Researcher: The target is a DUF3859 domain-containing protein from Alteromonadaceae.

Target sequence: MAKHKIKVTVESFGIYGDWQSSTKKMPKILETTTLIPAQIDIEFGLTISVLNAKGNTIKWCIDHPKITDKKGRQMAPFEGDEYIRNNKWSFYLGDTLWAPLEDKVGDWHMYLMIDDELVAEKTFRVTLEDIDDIKQGAFWKRRGF

Starting minibinder: MSATREDRRRLREVLRRAKNRGGDVYVYLDENNRIYIYVPPELYGELQRVVERMREEGWKEAYIAHLIRMFFRMILFSREEQ

A model of the two together, with the target as the first chain:
Amino acid sequence: MAKHKIKVTVESFGIYGDWQSSTKKMPKILETTTLIPAQIDIEFGLTISVLNAKGNTIKWCIDHPKITDKKGRQMAPFEGDEYIRNNKWSFYLGDTLWAPLEDKVGDWHMYLMIDDELVAEKTFRVTLEDIDDIKQGAFWKRRGF
Amino acid sequence: MSATREDRRRLREVLRRAKNRGGDVYVYLDENNRIYIYVPPELYGELQRVVERMREEGWKEAYIAHLIRMFFRMILFSREEQ
Repeated sequence: MAKHKIKVTVESFGIYGDWQSSTKKMPKILETTTLIPAQIDIEFGLTISVLNAKGNTIKWCIDHPKITDKKGRQMAPFEGDEYIRNNKWSFYLGDTLWAPLEDKVGDWHMYLMIDDELVAEKTFRVTLEDIDDIKQGAFWKRRGF
Repeated sequence: MSATREDRRRLREVLRRAKNRGGDVYVYLDENNRIYIYVPPELYGELQRVVERMREEGWKEAYIAHLIRMFFRMILFSREEQ
């Protein structure tokens, strides 16, 4: 089997809009950002295209902040896999936030692997802080006074 | 492999069968943290058994509901590019 090189491209990342399972349309990008306000039902993640990977399995992971179960145990990262059936493939890796918001604050490392090689990743910061205040604070720090 | 990882794998398998039959999956929590699920009828019993096992292992209702939504979403949004 002659193979072209597998190519993975991050097409978009950030905050996405609502989607309908009945239409099977990918979520639409609303804002390119890695800084995510901690809001119920906010949708965030990344969309990738995969070329020349027919017959491969894409493994995905969402390494979320420490979220605990009823017994106080840390919940494992979300993970799964999907079989790639065609040489032009699309995948959206993302999540929404649910109550309570406090244990969702922090870094969300989302990544994808094919043949044990990392092919795409993004880390999002979910925060309860006012994002405009964060941007203003970083501005003042860079001035060096 | 832990029982929690096995439960998540079973959940993904049921949800993939739902997608393969052209069905929808909806899940929500009411104000009393009770899960309500809409899924193709022939898969309801199997899904219920997985959910009950996750409850017995100490998973929160909101987490179970979230996994169902998220896993089904991942299955839907892995597809051939036009």

Modeller: All structures and binding outcomes here are computed, not measured.

Researcher: Binder K19 has no steady target contact. How does K19E alter the interaction?

Modeller: The predicted interaction is greatly diminished. E19 forms a salt bridge with target K24, but binder F77 and S78 lose hydrogen bonds, which may outweigh it.

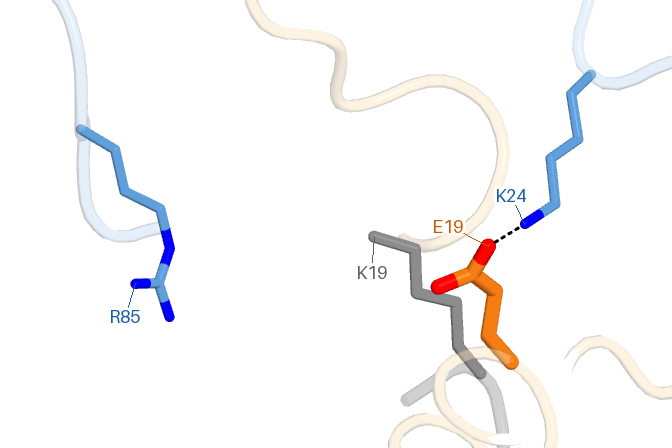
K19E near target K24 and R85, with the old side chain gray, the new one orange and target residues blue. Here and below, any dashes link polar atoms that lie close in one sampled model; some don't hold up in repeat predictions, and the text doesn't count them.

Researcher: Binder K60 hydrogen-bonds to target T68's backbone and touches D69. Is the effect of K60W on affinity positive, negative or null?

Modeller: Strongly negative, as modelled. Tryptophan keeps those contacts and adds target K70, but binder R12, R16 and R73 lose polar contacts. Its bulk may shift the binder.

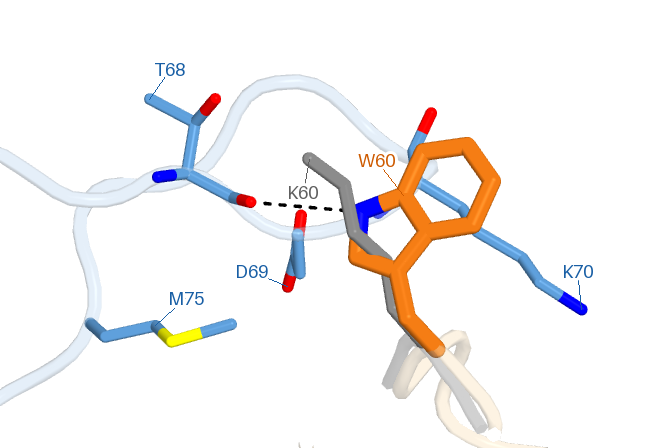
K60W beside target T68, D69 and K70.

Researcher: Binder R79 bonds to the backbones of target K24 and S90 and touches M26. What's the likely effect of R79Q?

Modeller: A large predicted loss in binding. Glutamine keeps the S90 and M26 contacts but seems too short to reach K24.

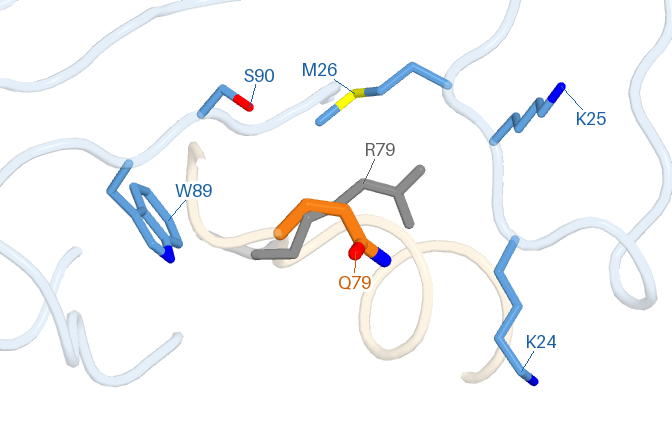
R79Q with target K24, M26 and S90.

Researcher: Binder R73 lies against target W19 and pairs with E43 and D95, while binder S78 meets target E82, W89 and F91. Does R73M+S78Y improve complementarity?

Modeller: No, predicted binding worsens sharply, with no reliable placement of the binder. Lost charge or added bulk could be responsible.

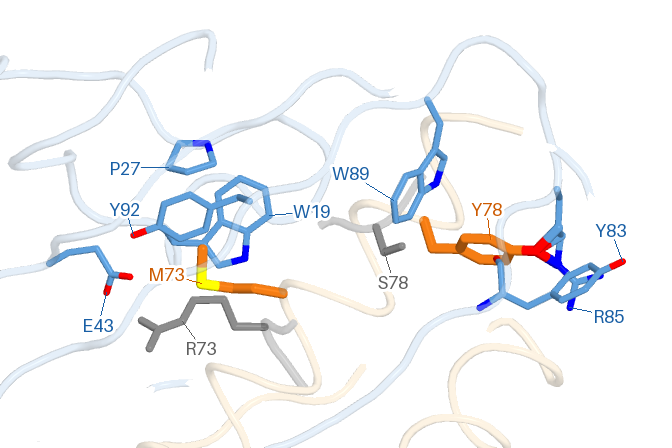
R73M+S78Y near target W19, E43 and W89.

Researcher: Binder R16 bonds to target D81's backbone and forms a salt bridge with E82. How does R16Q alter the interaction?

Modeller: It is predicted to be much weaker. Glutamine only grazes E82, and binder R12 loses its hydrogen bond too. The charge probably anchors the first helix to this acidic stretch.

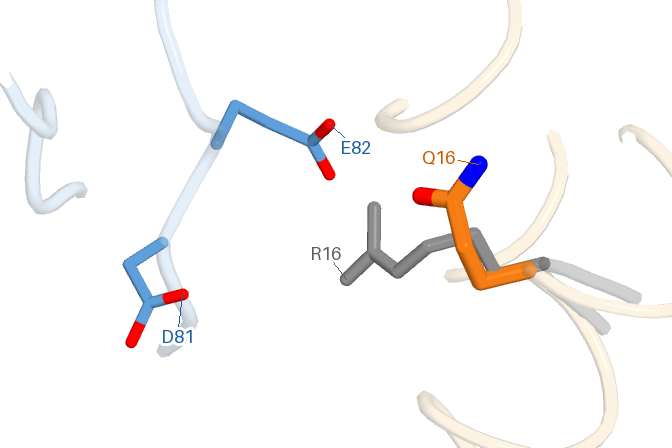
R16Q beside target D81 and E82.

Researcher: Binder E57's backbone bonds to target R73, and binder Y63 rests on target M75 and F78. Is E57I+Y63R positive, negative or null for affinity?

Modeller: Strongly negative in the prediction, leaving the binding position uncertain. Arginine may suit that hydrophobic patch poorly, though neither edit is isolated.

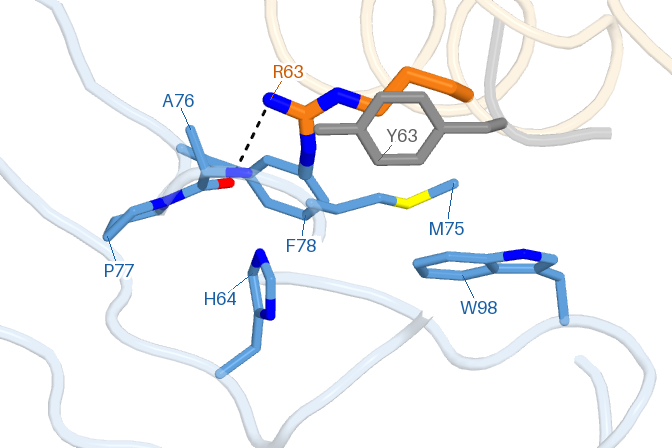
Y63R near target M75 and F78.

Researcher: Binder R12 bonds to target E79's backbone and touches G80, while binder R79 reaches target K24, M26 and S90. What's the likely effect of R12F+R79S?

Modeller: A large loss is expected, and no dependable complex emerges. Losing the arginines' long-reaching hydrogen bonds is a plausible cause.

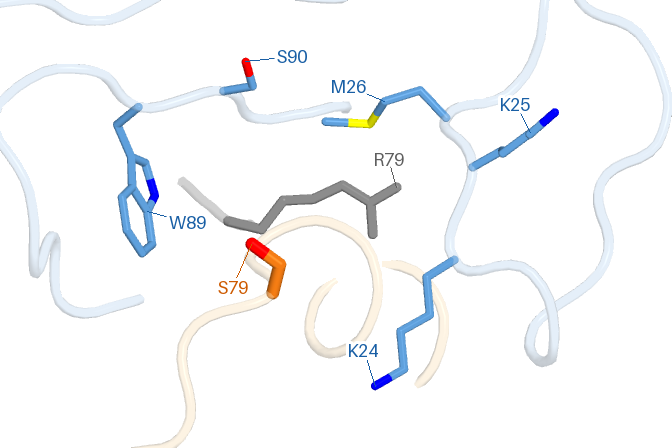
R79S, overlaid on the earlier design's pose, with target K24, M26 and S90.

Researcher: Does R73Y, replacing the binder's partner for target E43 and D95, improve complementarity?

Modeller: No, computed binding is far worse, and the contacts cannot be trusted. An aromatic ring apparently cannot replace a positive charge beside these acids.

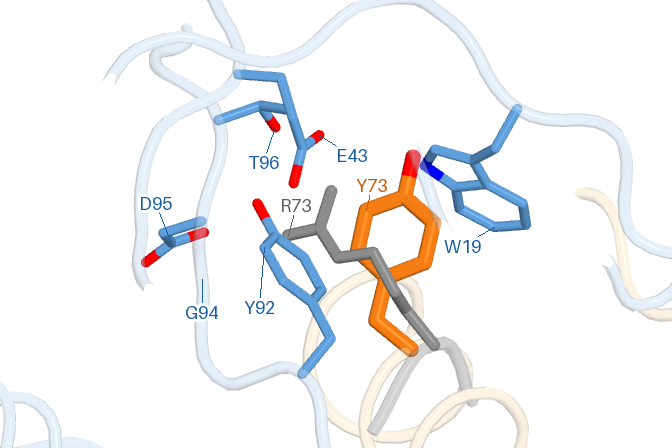
R73Y, overlaid on the earlier design's pose, with target W19, E43 and D95.

Researcher: How does R73K, at that same site by target W19, E43 and D95, alter the interaction?

Modeller: The predicted interaction is enhanced, making this the best design so far. Lysine gives up target D95, keeps W19 and the E43 salt bridge, touches Y92 and hydrogen-bonds to T96. It may fit better while preserving the charge that methionine and tyrosine lack.

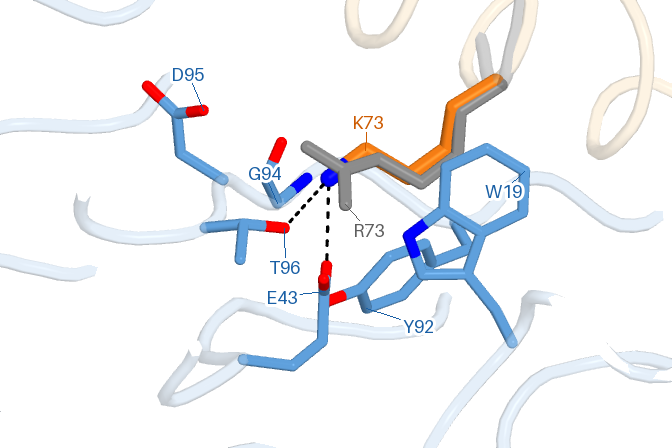
R73K among target W19, E43, Y92 and T96.

Researcher: With R73K kept, binder R8 bonds to the backbones of target A76 and P77. Binder K60, F77 and E80 meet target K70, the W19/Y92 patch and N86/W89, respectively. Is R8L+K60R+F77L+E80D positive, negative or null?

Modeller: Negative for predicted affinity. R60 and D80 gain bonds to the target backbone, while L8 and L77 lose theirs. Loosening the first helix may matter, but the edits cannot be separated.

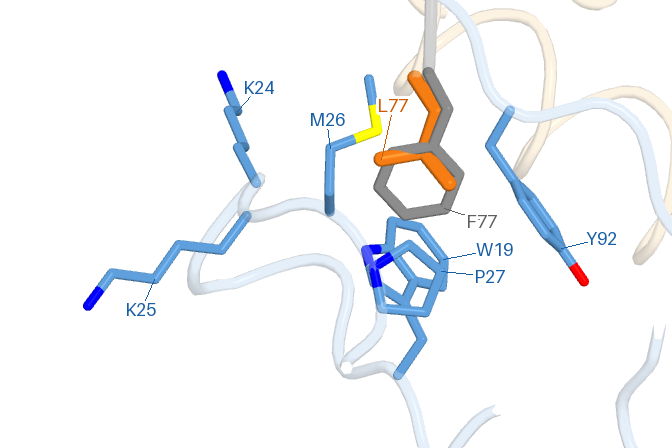
F77L against target W19, M26, P27 and Y92.

Researcher: Binder M74 touches target W60, L93 and G94, with binder K60, F77 and E80 placed as before. What's the likely effect of K60S+M74I+F77L+E80P?

Modeller: A predicted gain, and all four edits carry forward. S60 hydrogen-bonds to target D69, I74 fits against target W60 and F91, and P80 keeps its neighbours, perhaps stiffening the tail. F77L also appears in the previous, poorer variant, so its own contribution is unclear.

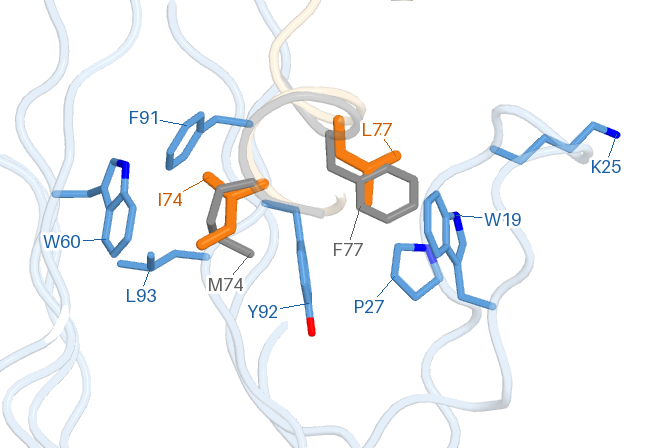
F77L+M74I with target W19, W60, F91 and Y92.

Researcher: Binder G58 and W59 sit by target D69 and R73, binder I74 by those aromatics, and binder R79 by target K24 and S90. Does G58D+W59R+I74R+R79E improve complementarity?

Modeller: No, modelled binding worsens greatly, despite new salt bridges to target K71, D69 and R85. Binder R59 approaches the like-charged target R73, and R74 brings charge into a hydrophobic patch. Either could be costly.

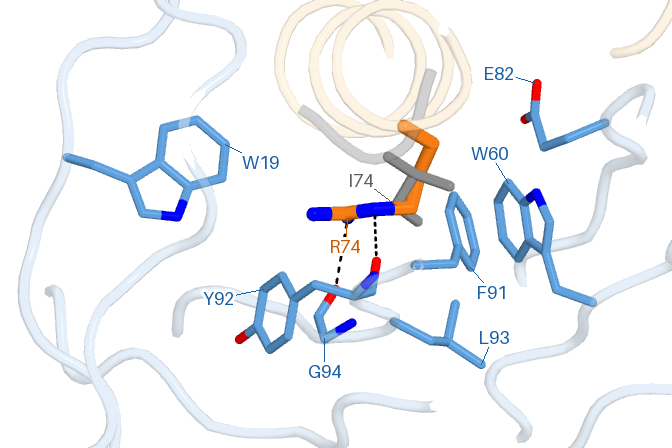
I74R near target W60, F91, Y92 and G94.

Researcher: Binder P80 touches target N86 and W89, and binder E81 pairs backbones with target K88. How does P80E+E81Q alter the interaction?

Modeller: Predicted binding is essentially unaltered, so neither edit is kept. Q81 adds hydrogen bonds to target S49 and W89, possibly offset by binder S60 losing its bonds to target D69.

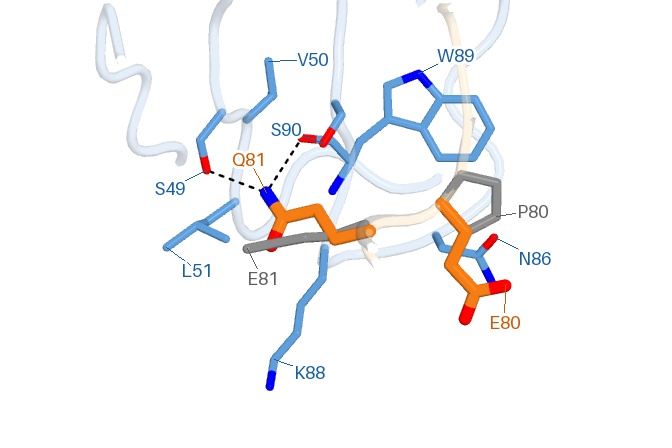
P80E+E81Q with target S49, N86, K88 and W89.

Researcher: Binder R5 and R12 engage target E79, binder E57 bonds to target R73, and binder I75 brushes target E82. Is R5F+R12F+E57K+I75K positive, negative or null?

Modeller: Strongly negative for computed affinity. K57 keeps its backbone bond and K75 pairs with E82, but binder R16 loses that partner and the phenylalanines make little contact. The first helix probably loses its electrostatic hold.

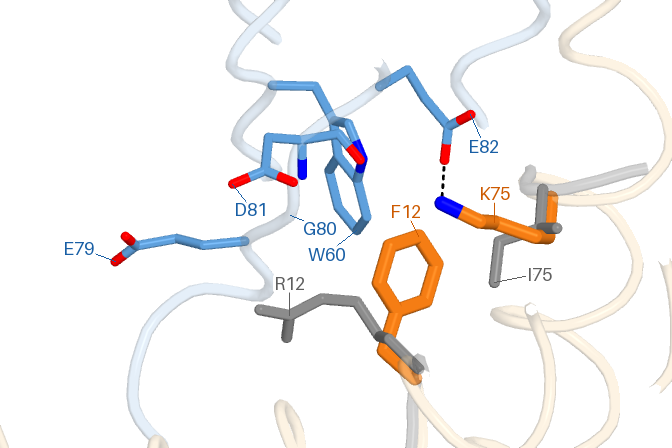
R12F+I75K near target W60, E79 and E82.

Researcher: What's the likely effect of R12N alone, where arginine meets target E79's backbone and G80?

Modeller: A predicted loss. Asparagine scarcely reaches E79, suggesting that polarity is insufficient without arginine's length or charge.

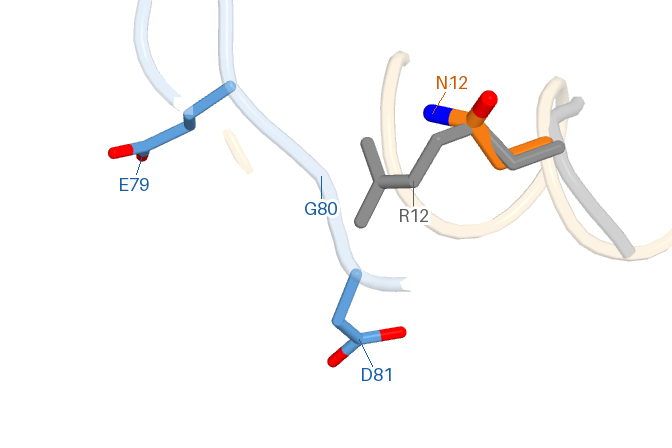
R12N beside target E79, G80 and D81.

Researcher: Binder S78 touches target E82 and F91 and hydrogen-bonds to W89. Does S78A improve complementarity?

Modeller: No, predicted binding is about the same, and serine stays. Alanine preserves the packing without the hydrogen bond, so small size may matter more than the hydroxyl.

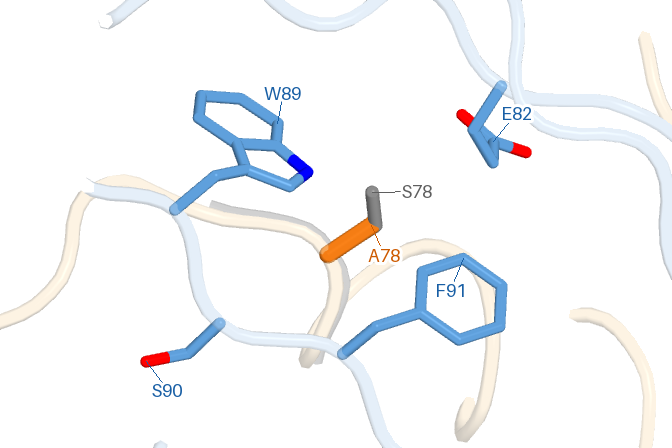
S78A with target E82, W89 and F91.

Researcher: Binder W59 covers target M75, binder H66 bonds to target D95, and binder K73 and L77 share target W19 and Y92. How does W59L+H66F+K73T+L77I alter the interaction?

Modeller: The modelled interaction is greatly diminished, with no credible bound arrangement. That fits the other variants lacking charge at binder position 73, although any of these edits could contribute.

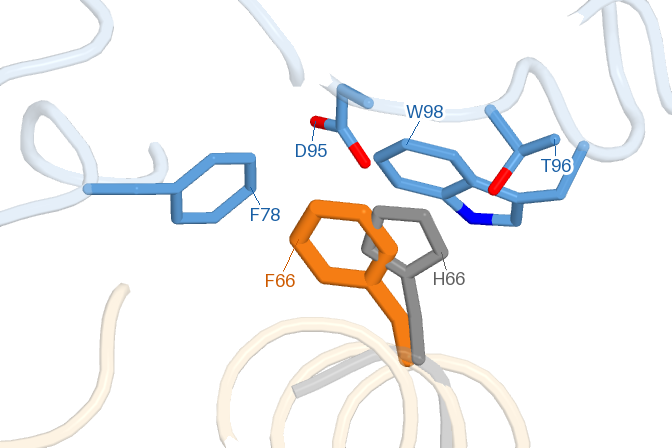
H66F, overlaid on the earlier design's pose, with target F78, D95 and W98.

Researcher: Binder A62 makes no lasting contact, and binder E81 lies along target K88. Is A62E+E81V positive, negative or null?

Modeller: Positive for predicted affinity, and both edits are kept. E62 forms a salt bridge with target K70, while V81 retains the backbone bond to K88 and adds packing against target W89. Charge pairing, hydrophobic contact or both could explain the gain.

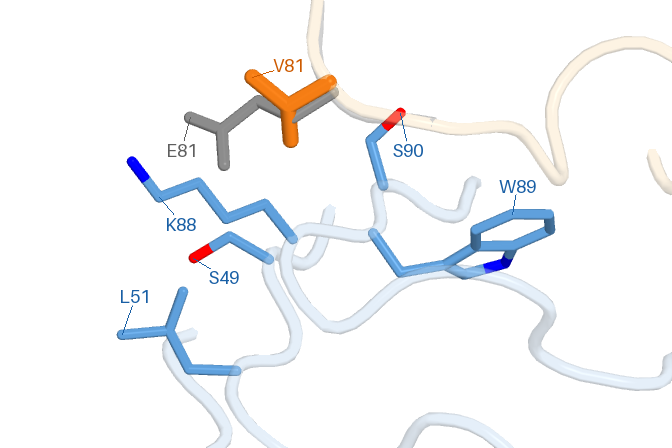
E81V near target K88 and W89.

Researcher: Which design is best overall?

Modeller: The one carrying K60S+A62E+R73K+M74I+F77L+E80P+E81V. It is predicted to bind far better than the start, with a confidently modelled interface.

Final sequence: MSATREDRRRLREVLRRAKNRGGDVYVYLDENNRIYIYVPPELYGELQRVVERMREEGWSEEYIAHLIRMFFKIILLSRPVQ

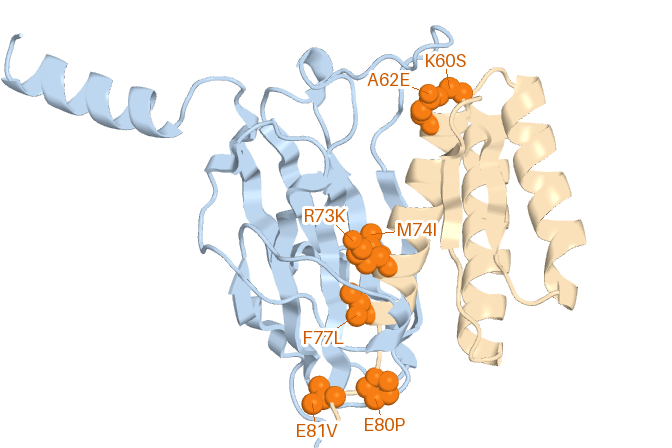
The final complex, with the target pale blue, the binder pale orange and side chains that differ from the start as orange spheres.

Researcher: What does this target want from a binder?

Modeller: The predictions favor long, positive side chains on the binder's first helix, especially R12 and R16, facing the target's acidic stretch from E79 to E82. On the third helix, they favor positive charge at 73, lysine over arginine, beside target E43. Around it, binder Y63, L67, M70, I74 and L77 cover hydrophobic target residues including M75, F78, W60 and W19.

In the binder's tail, they favor a small residue at 78, arginine at 79, and backbone pairing with target K88 and S90. Binder S60 and E62 offer polar partners for target D69 and K70, and binder P80 and V81 offer nonpolar surface for target W89, though these, like I74 and L77, are supported only in combination.

The predictions argue against removing those positive charges, or placing glutamate at binder position 19 or tryptophan at 60. More tentatively, they disfavor arginine against the hydrophobic patches. They also caution against trading established contacts for a new salt bridge, since several variants gain one and still fare far worse.